A protein surface that mixes hydrocarbon with charged and polar groups makes two demands on a binder: the greasy side chains must be covered, and any polar group stripped of water needs a new hydrogen-bond partner. The site in this case, on a DUF493 domain-containing protein from Campylobacterota, posed that problem across helices and adjoining loops. The binder was a nanobody of 115 residues, numbered here sequentially along the chain rather than by an antibody scheme.

Target sequence: MGYTNLTCQKLELNYPCVWKYKLIIKSDANIQTIIKQTISNRKHKGLTTNKSSKGKFVSYLVETQVQDEEDRLNLHRIFSNHKDIKMII

Starting nanobody: QVQLVESGGALVQPGGSLRLSCAASGFTSSTYLVRWYRQAPGKEREWVAGMFSGYSNGSYEDSVKGRFTISRDDARNTVYLQMNSLKPEDTAVYYCNVDGRGNYWGQGTQVTVSS

The two are predicted to dock like this:
Amino acid sequence: MGYTNLTCQKLELNYPCVWKYKLIIKSDANIQTIIKQTISNRKHKGLTTNKSSKGKFVSYLVETQVQDEEDRLNLHRIFSNHKDIKMII
Amino acid sequence: QVQLVESGGALVQPGGSLRLSCAASGFTSSTYLVRWYRQAPGKEREWVAGMFSGYSNGSYEDSVKGRFTISRDDARNTVYLQMNSLKPEDTAVYYCNVDGRGNYWGQGTQVTVSS
């Protein structure tokens, strides 16, 4: 029997809100082309962060406003479906 | 069941214009990304243009920017690609793609740009 812990509440999101996606991208792929093919013309901020120590991947942080949970999950799925995006953190 | 049907492909002379249509049925998502791809004989399918639902602007591959315009009519669940100043290099089968809740493809429509 454990505590009832108020800090373990389910995350509640107030939409619209800014959401961050950390994309792990193949290092030989063109990041700007990937962004056009996924984010399209949605307003966003993007930042290249780290390259892997083996040089195979780079990470790219995308911030964009999401309108509701369906929008947030669909955008996640769109990133996941892209052939040059290895994973999303 | 989501279905996408492209139409409007034709034989056209260089410099001509065409408008392709992609009619969607069975689609229920409020947020989705529509794209146009094309595939010339013996080549890989390449991305041409894309547009999110709820936005009026599209994004474009560099070689078609300024000549092609993606748009949509939400009341008819139809996406368009207006192609102007067509070149022989634009000859391909054009495919409509919808991505989001699912990832769906049409059967394609042939565009041929030739004298």

All structures and outcomes were computed, with each mutation judged from a predicted interface rather than by experiment.

The target offered I39, L75 and I78 as nonpolar surface, a polar loop of S40, N41 and R42, and charged side chains including K36, E70, D71 and R77. The starting nanobody met these with all three CDRs and two framework residues, W47 and D62. It served as the baseline, and any mutant that ranked higher took its place.

The first mutant changed T to I at position 31 in CDR1 and G to I at position 50 in CDR2. T31 had rested against the target's D71, and backbone hydrogen bonds had joined T31 to N74 and G50 to S40. The ranking was essentially unchanged, and the baseline stayed. I50 lay against the target's Q37 and S40, while I31 found no lasting partner. The binder's S29 lost its hydrogen bonds and Y32 made new ones, so gains and losses may have cancelled.

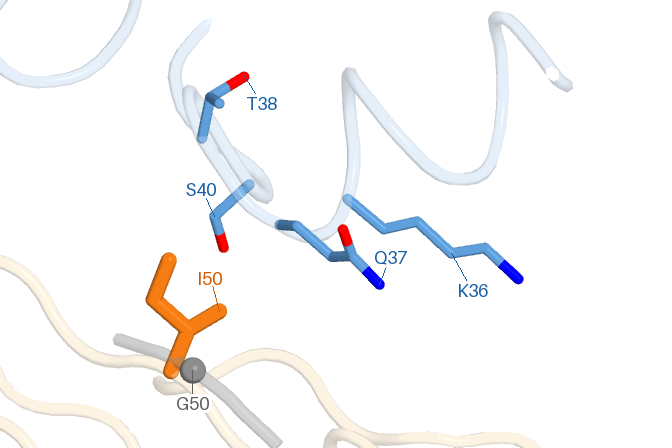
G to I at position 50 beside target K36, Q37, T38 and S40, with the old side chain gray, the new one orange and target residues blue. Here and below, any dashes link polar atoms that lie close in one sampled model; some don't hold up in repeat predictions, and the text doesn't count them.

In CDR3, D to K at position 99 was combined with G to A at position 100. D99 had touched the target's I78 and hydrogen-bonded to N81, while G100 grazed N74, R77 and I78. This mutant was predicted to bind far worse. It could not be placed reliably, which left no contacts to interpret. A positive charge near the target's R77 was a plausible cause, but the two mutations could not be separated.

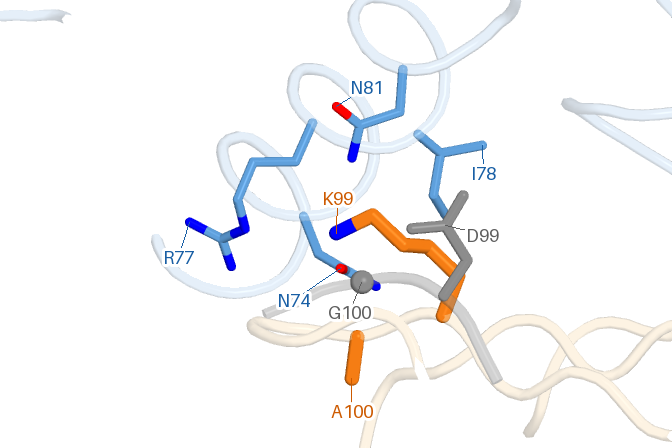
D to K at position 99 and G to A at position 100, with target N74, R77, I78 and N81.

S to T at position 29 added a methyl group to a CDR1 residue that had hydrogen-bonded to the target's E70 and N74. The modelled interaction held level, and serine was kept. T29 made no persistent contact, suggesting that those bonds contributed little, as is common when water competes for the same groups.

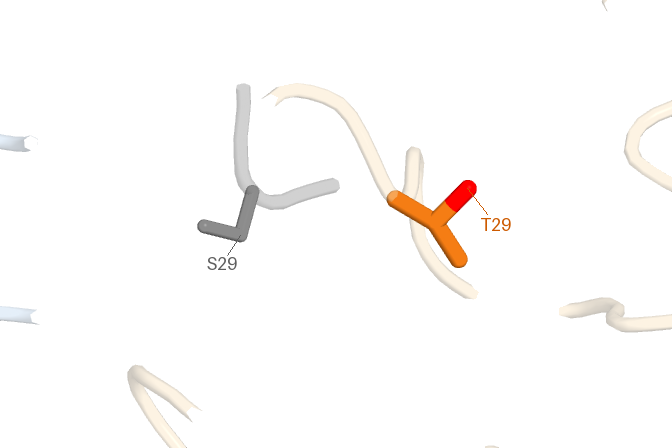
S to T at position 29, with the old binder laid onto the new pose and no target residue close enough to draw.

F to W at position 52 enlarged a CDR2 ring that had sat against the target's I39, R42, L75 and I78. The mutant ranked higher and became the baseline. W52 still covered R42, L75 and I78, and it added a hydrogen bond to the backbone of T38. Indole offers a broad nonpolar face together with an NH donor, which probably suited this mixed patch well enough to outweigh a few contacts lost by CDR1.

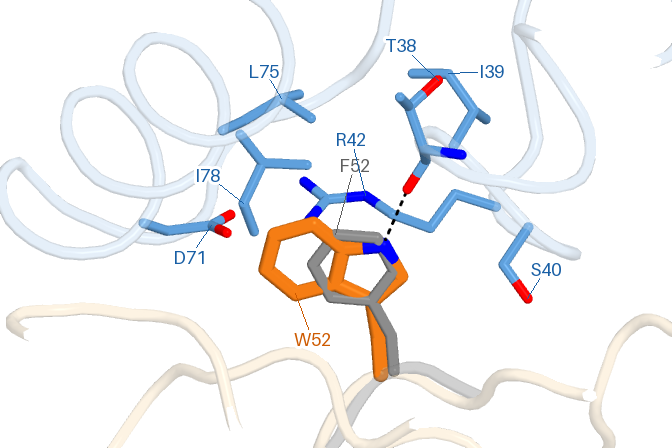
F to W at position 52, among target T38, I39, R42, L75 and I78.

The next mutant carried Y to G at position 55 and G to S at position 100. Y55 had leaned on the target's R42, and the backbone of G100 now hydrogen-bonded to R77. The modelled interaction became much weaker. G55 made no stable contact, S100 only skimmed E70, N74 and R77, and the binder's S59 lost hydrogen bonds to K36 and S40. Removing the ring from R42 may have loosened CDR2, though this pair alone could not assign the blame.

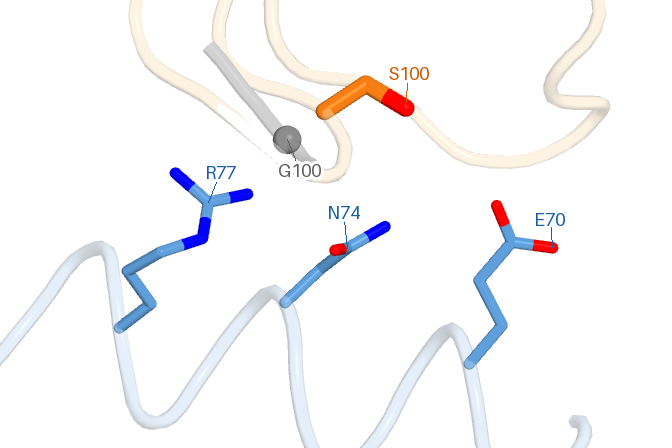
G to S at position 100, near target E70, N74 and R77.

W to F at position 52 was then paired with R to Y at position 101. W52 had bonded to the target's T38 and covered R42, L75 and I78, whereas R101 only brushed E70, N74 and R77. Predicted binding was worse. F52 lacked the T38 bond and the L75 contact, Y101 hardly reached N74, and G100 lost its bond to R77. The result agreed with a preference for tryptophan, although position 101 may have contributed.

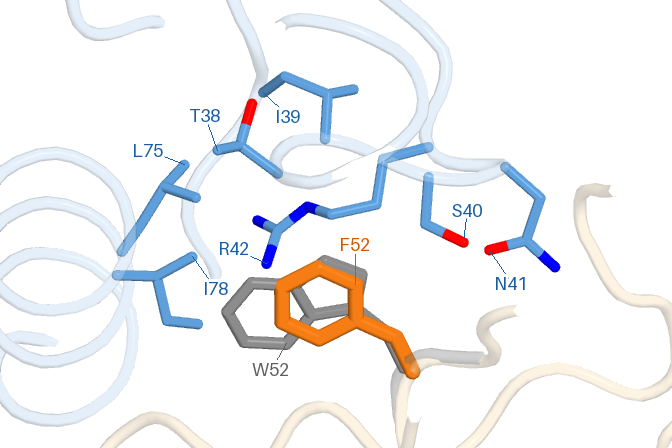
W to F at position 52, with target T38, I39, S40, R42, L75 and I78.

L to Q at position 33 placed an amide where a CDR1 leucine had touched the target's I78. This mutant ranked lower. Q33 hydrogen-bonded to the backbone of T38 but left I78, and the new bond apparently did not repay the loss of nonpolar contact.

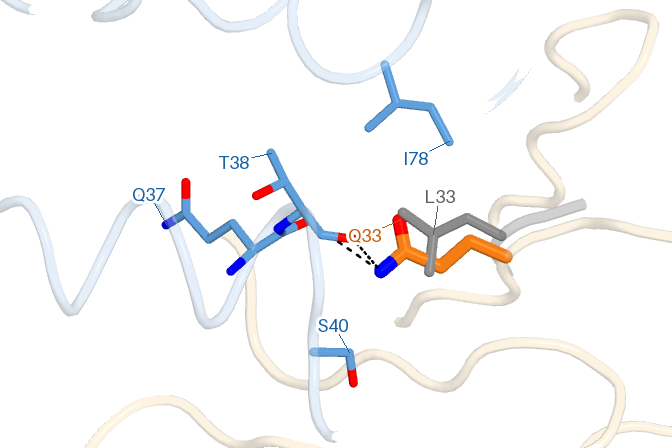
L to Q at position 33, near target Q37, T38, S40 and I78.

M to R at position 51 introduced a charge at a CDR2 residue in marginal contact with the target's S40. The ranking hardly moved, and methionine stayed. R51 was just as peripheral, which probably explained the tolerance.

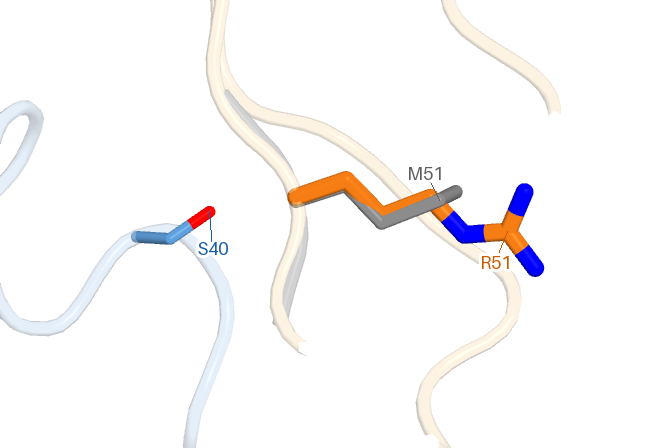
M to R at position 51, beside target S40.

Another mutant joined G to A at position 58 with R to G at position 101. The backbone of G58 had bonded to the target's N41, and R101 had lain lightly against E70, N74 and R77. The modelled interaction weakened. A58 lost the N41 bond, and G101 gained a backbone bond to N74 while G100 lost its own to R77. Either mutation could have shifted its loop, since adding or removing glycine alters the shapes a backbone can adopt.

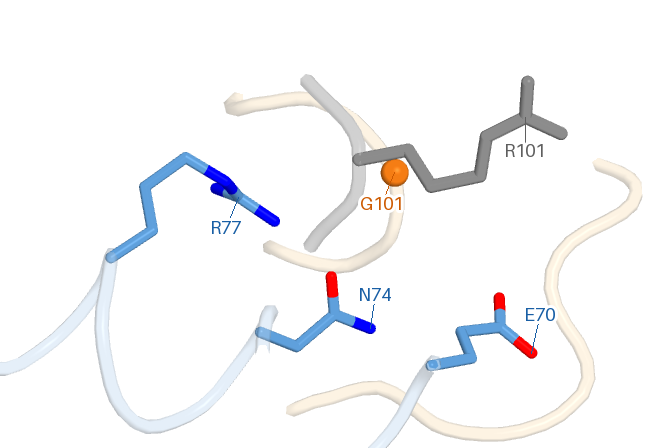
R to G at position 101, with target E70, N74 and R77.

S to P at position 56 and G to I at position 102 altered two residues that had no regular contact with the target. The mutant was predicted to bind better, and both mutations entered the baseline. Neither new residue made a steady contact either, but their neighbours gained hydrogen bonds: Y55 to the target's Q67, and the backbone of R101 to N74. Proline and isoleucine both restrict the backbone and may have steadied the loops, though neither could be credited alone.

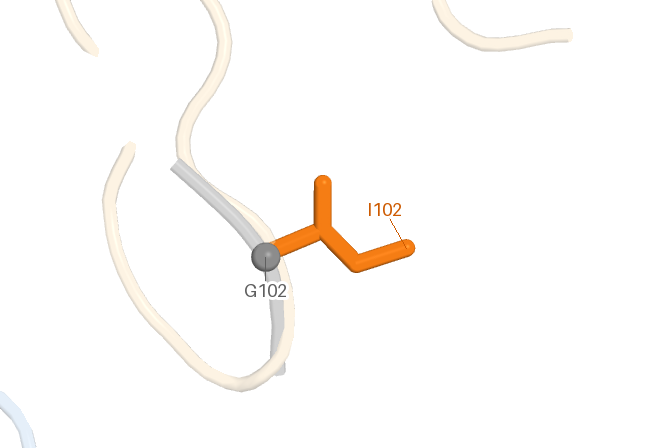
G to I at position 102, with no target residue near enough to draw.

On this baseline, W to F at position 52 was made by itself, replacing the indole that bonded to the target's T38 and covered R42, L75 and I78. The mutant ranked lower. F52 touched I39, S40, R42 and I78, but again lacked the T38 bond and the L75 contact. With no second mutation involved, the comparison supported the value of the larger, hydrogen-bonding ring.

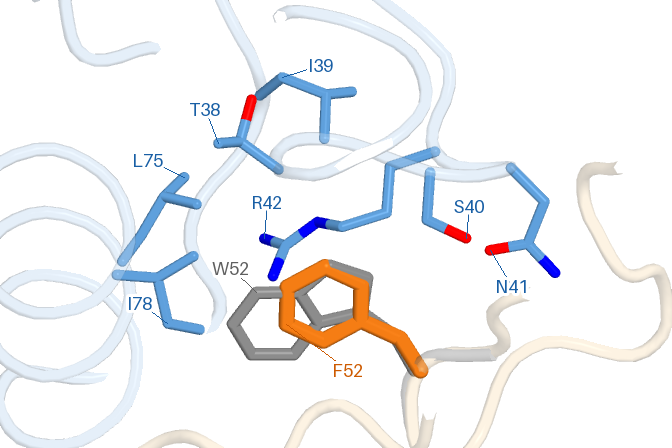
W to F at position 52, among target T38, I39, S40, R42, L75 and I78.

S to N at position 59 came with G to S at position 100. S59 had nestled against the target's K36 and S40, hydrogen-bonding to both, and G100 had bonded to R77 through its backbone. Predicted binding was much worse. S100 kept the R77 bond, whereas N59 gave up the K36 bond and bonded to the S40 backbone and N41. The binder's Y55 also lost its bond to Q67. These changes pointed toward a disturbed CDR2, without proving it the cause.

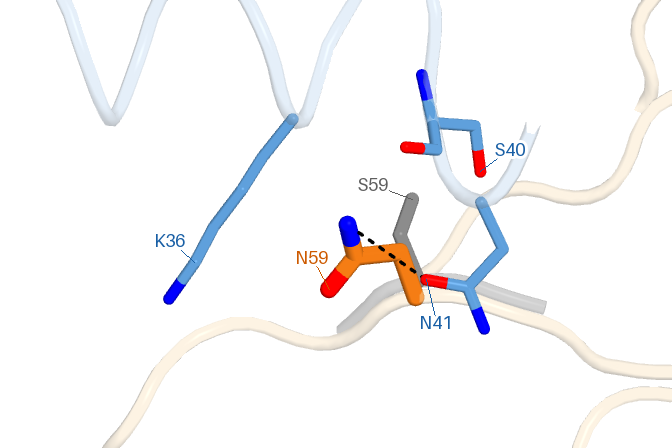
S to N at position 59, beside target K36, S40 and N41.

Within CDR2, Y to F at position 55 accompanied N to G at position 57. Y55 had touched the target's R42 and bonded to Q67, while N57 rested on N41. The modelled interaction grew stronger, and this mutant became the baseline. F55 lay against R42 and Q67, and the backbones of W52, F55 and G57 all bonded to N41. W52 also gained a bond to the I39 backbone and contact with N74, although G58 and S59 each lost a backbone bond. Together, the mutations seemed to let the loop close around N41.

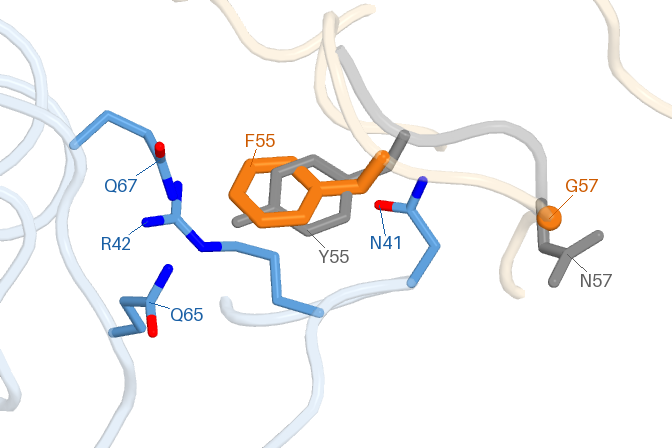
Y to F at position 55 and N to G at position 57, with target N41, R42, Q65 and Q67.

T to N at position 31 was tried with W to Y at position 52. T31 had contacted the target's D71 and N74, and W52 had spanned from T38 and I39 to N74, L75 and I78. The pair ranked lower. Y52 preserved the T38 bond but no longer reached N74 or L75, and N31 made only glancing contacts. A donor on a smaller ring may have been insufficient, though the change at position 31 clouded that reading.

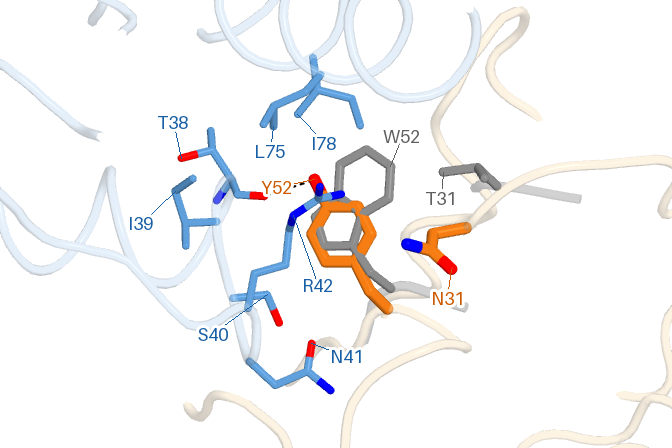
W to Y at position 52 and T to N at position 31, with target T38, I39, S40, R42, L75 and I78.

G to S at position 57 and G to S at position 58 added side chains beside the target's N41, to which G57 had bonded and which G58 only grazed. The modelled interaction weakened sharply. Both serines hydrogen-bonded to N41, yet W52 and F55 lost their backbone bonds to it. The close fit of this turn probably depended on at least one of its glycines.

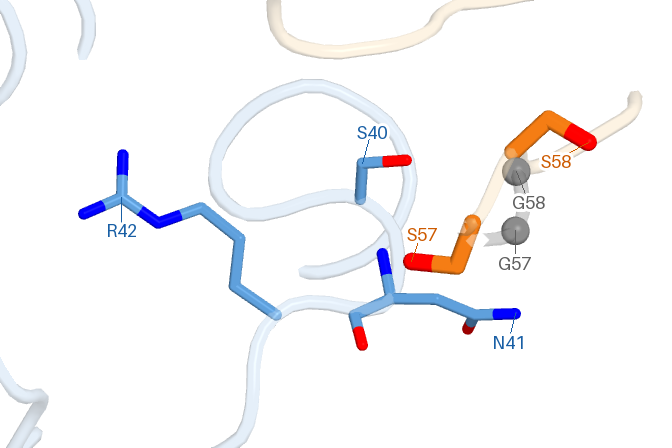
G to S at positions 57 and 58, near target S40, N41 and R42.

W to T at position 52 removed the ring that had covered the target's R42, N74, L75 and I78 and bonded to T38 and I39. The mutant was predicted to bind worse. T52 scarcely reached I39, S40 and R42. The binder's L33, R35 and D99 picked up contacts, but these apparently could not replace the indole.

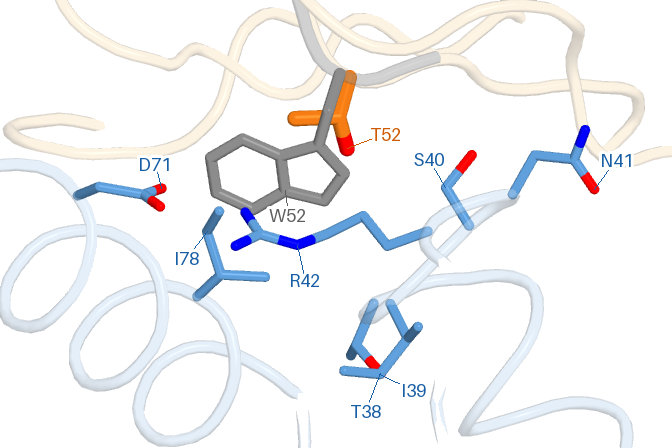
W to T at position 52, with target T38, I39, S40, R42 and I78.

G to S at position 100 was then made alone, at the residue whose backbone bonded to the target's R77. The ranking stayed about the same, and glycine was retained. S100 kept that bond, the binder's D99 gained a salt bridge to R77, and R101 lost its bond to N74. This tolerance suggested that the earlier large losses involving S100 owed more to the mutations at positions 55 and 59, although the baselines differed.

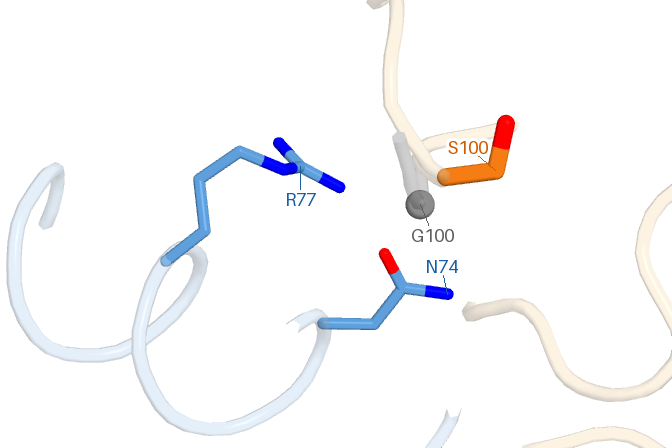
G to S at position 100, beside target N74 and R77.

L to F at position 33 was combined with S to N at position 59. L33 had touched the target's I78, and S59 had hydrogen-bonded to K36 and S40. The mutant ranked lower. F33 spread across Q37, T38, S40 and I78, while N59 again failed to bond to K36. That recurring loss suggested a poor fit for asparagine, but crowding by phenylalanine could not be excluded.

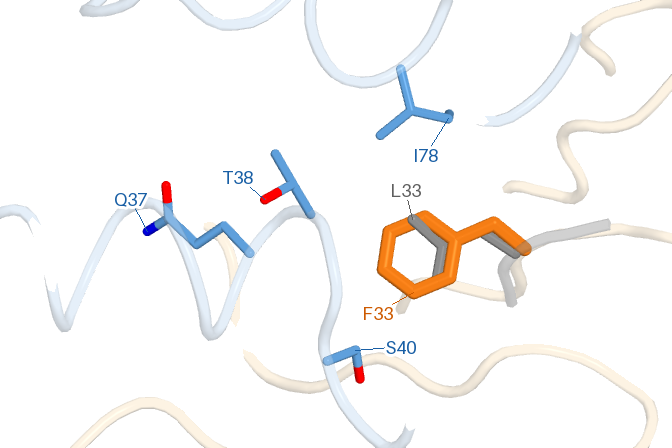
L to F at position 33, with target Q37, T38, S40 and I78.

The best design overall carried F to W at position 52, Y to F at position 55, S to P at position 56, N to G at position 57 and G to I at position 102. It ranked far higher than the start, and its interface was predicted with confidence.

Final nanobody: QVQLVESGGALVQPGGSLRLSCAASGFTSSTYLVRWYRQAPGKEREWVAGMWSGFPGGSYEDSVKGRFTISRDDARNTVYLQMNSLKPEDTAVYYCNVDGRINYWGQGTQVTVSS

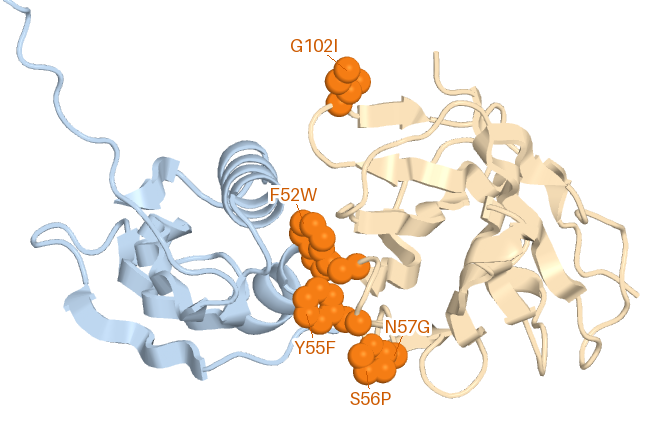
The final complex, with the target pale blue, the binder pale orange and the side chains that differ from the start as orange spheres.

The predictions favored a binder built around tryptophan at position 52, covering the target's R42, N74, L75 and I78 while bonding to the backbone of T38 and I39. They favored an aromatic ring at position 55 against R42, followed by proline and two glycines that presented backbone groups to N41. Leucine at position 33 suited I78, and a small serine at position 59 suited K36 and S40. Framework W47 and D62 held K36 by packing and a salt bridge, but were never varied. In CDR3, D99 lay against I78, the backbone at positions 100 and 101 bonded to R77 and N74, and I102 was favored as part of a pair with P56.

The predictions disfavored smaller residues at position 52 and glutamine at position 33. Mutants also fared worse when they lost the ring at position 55, filled the glycine turn, or carried asparagine at position 59 or lysine at position 99, though each of those mutations had a partner. Positions 29 and 51 tolerated the changes tried. Overall, the computed interface rewarded aromatic coverage and a close backbone fit to the target's loop more than additional polar side chains.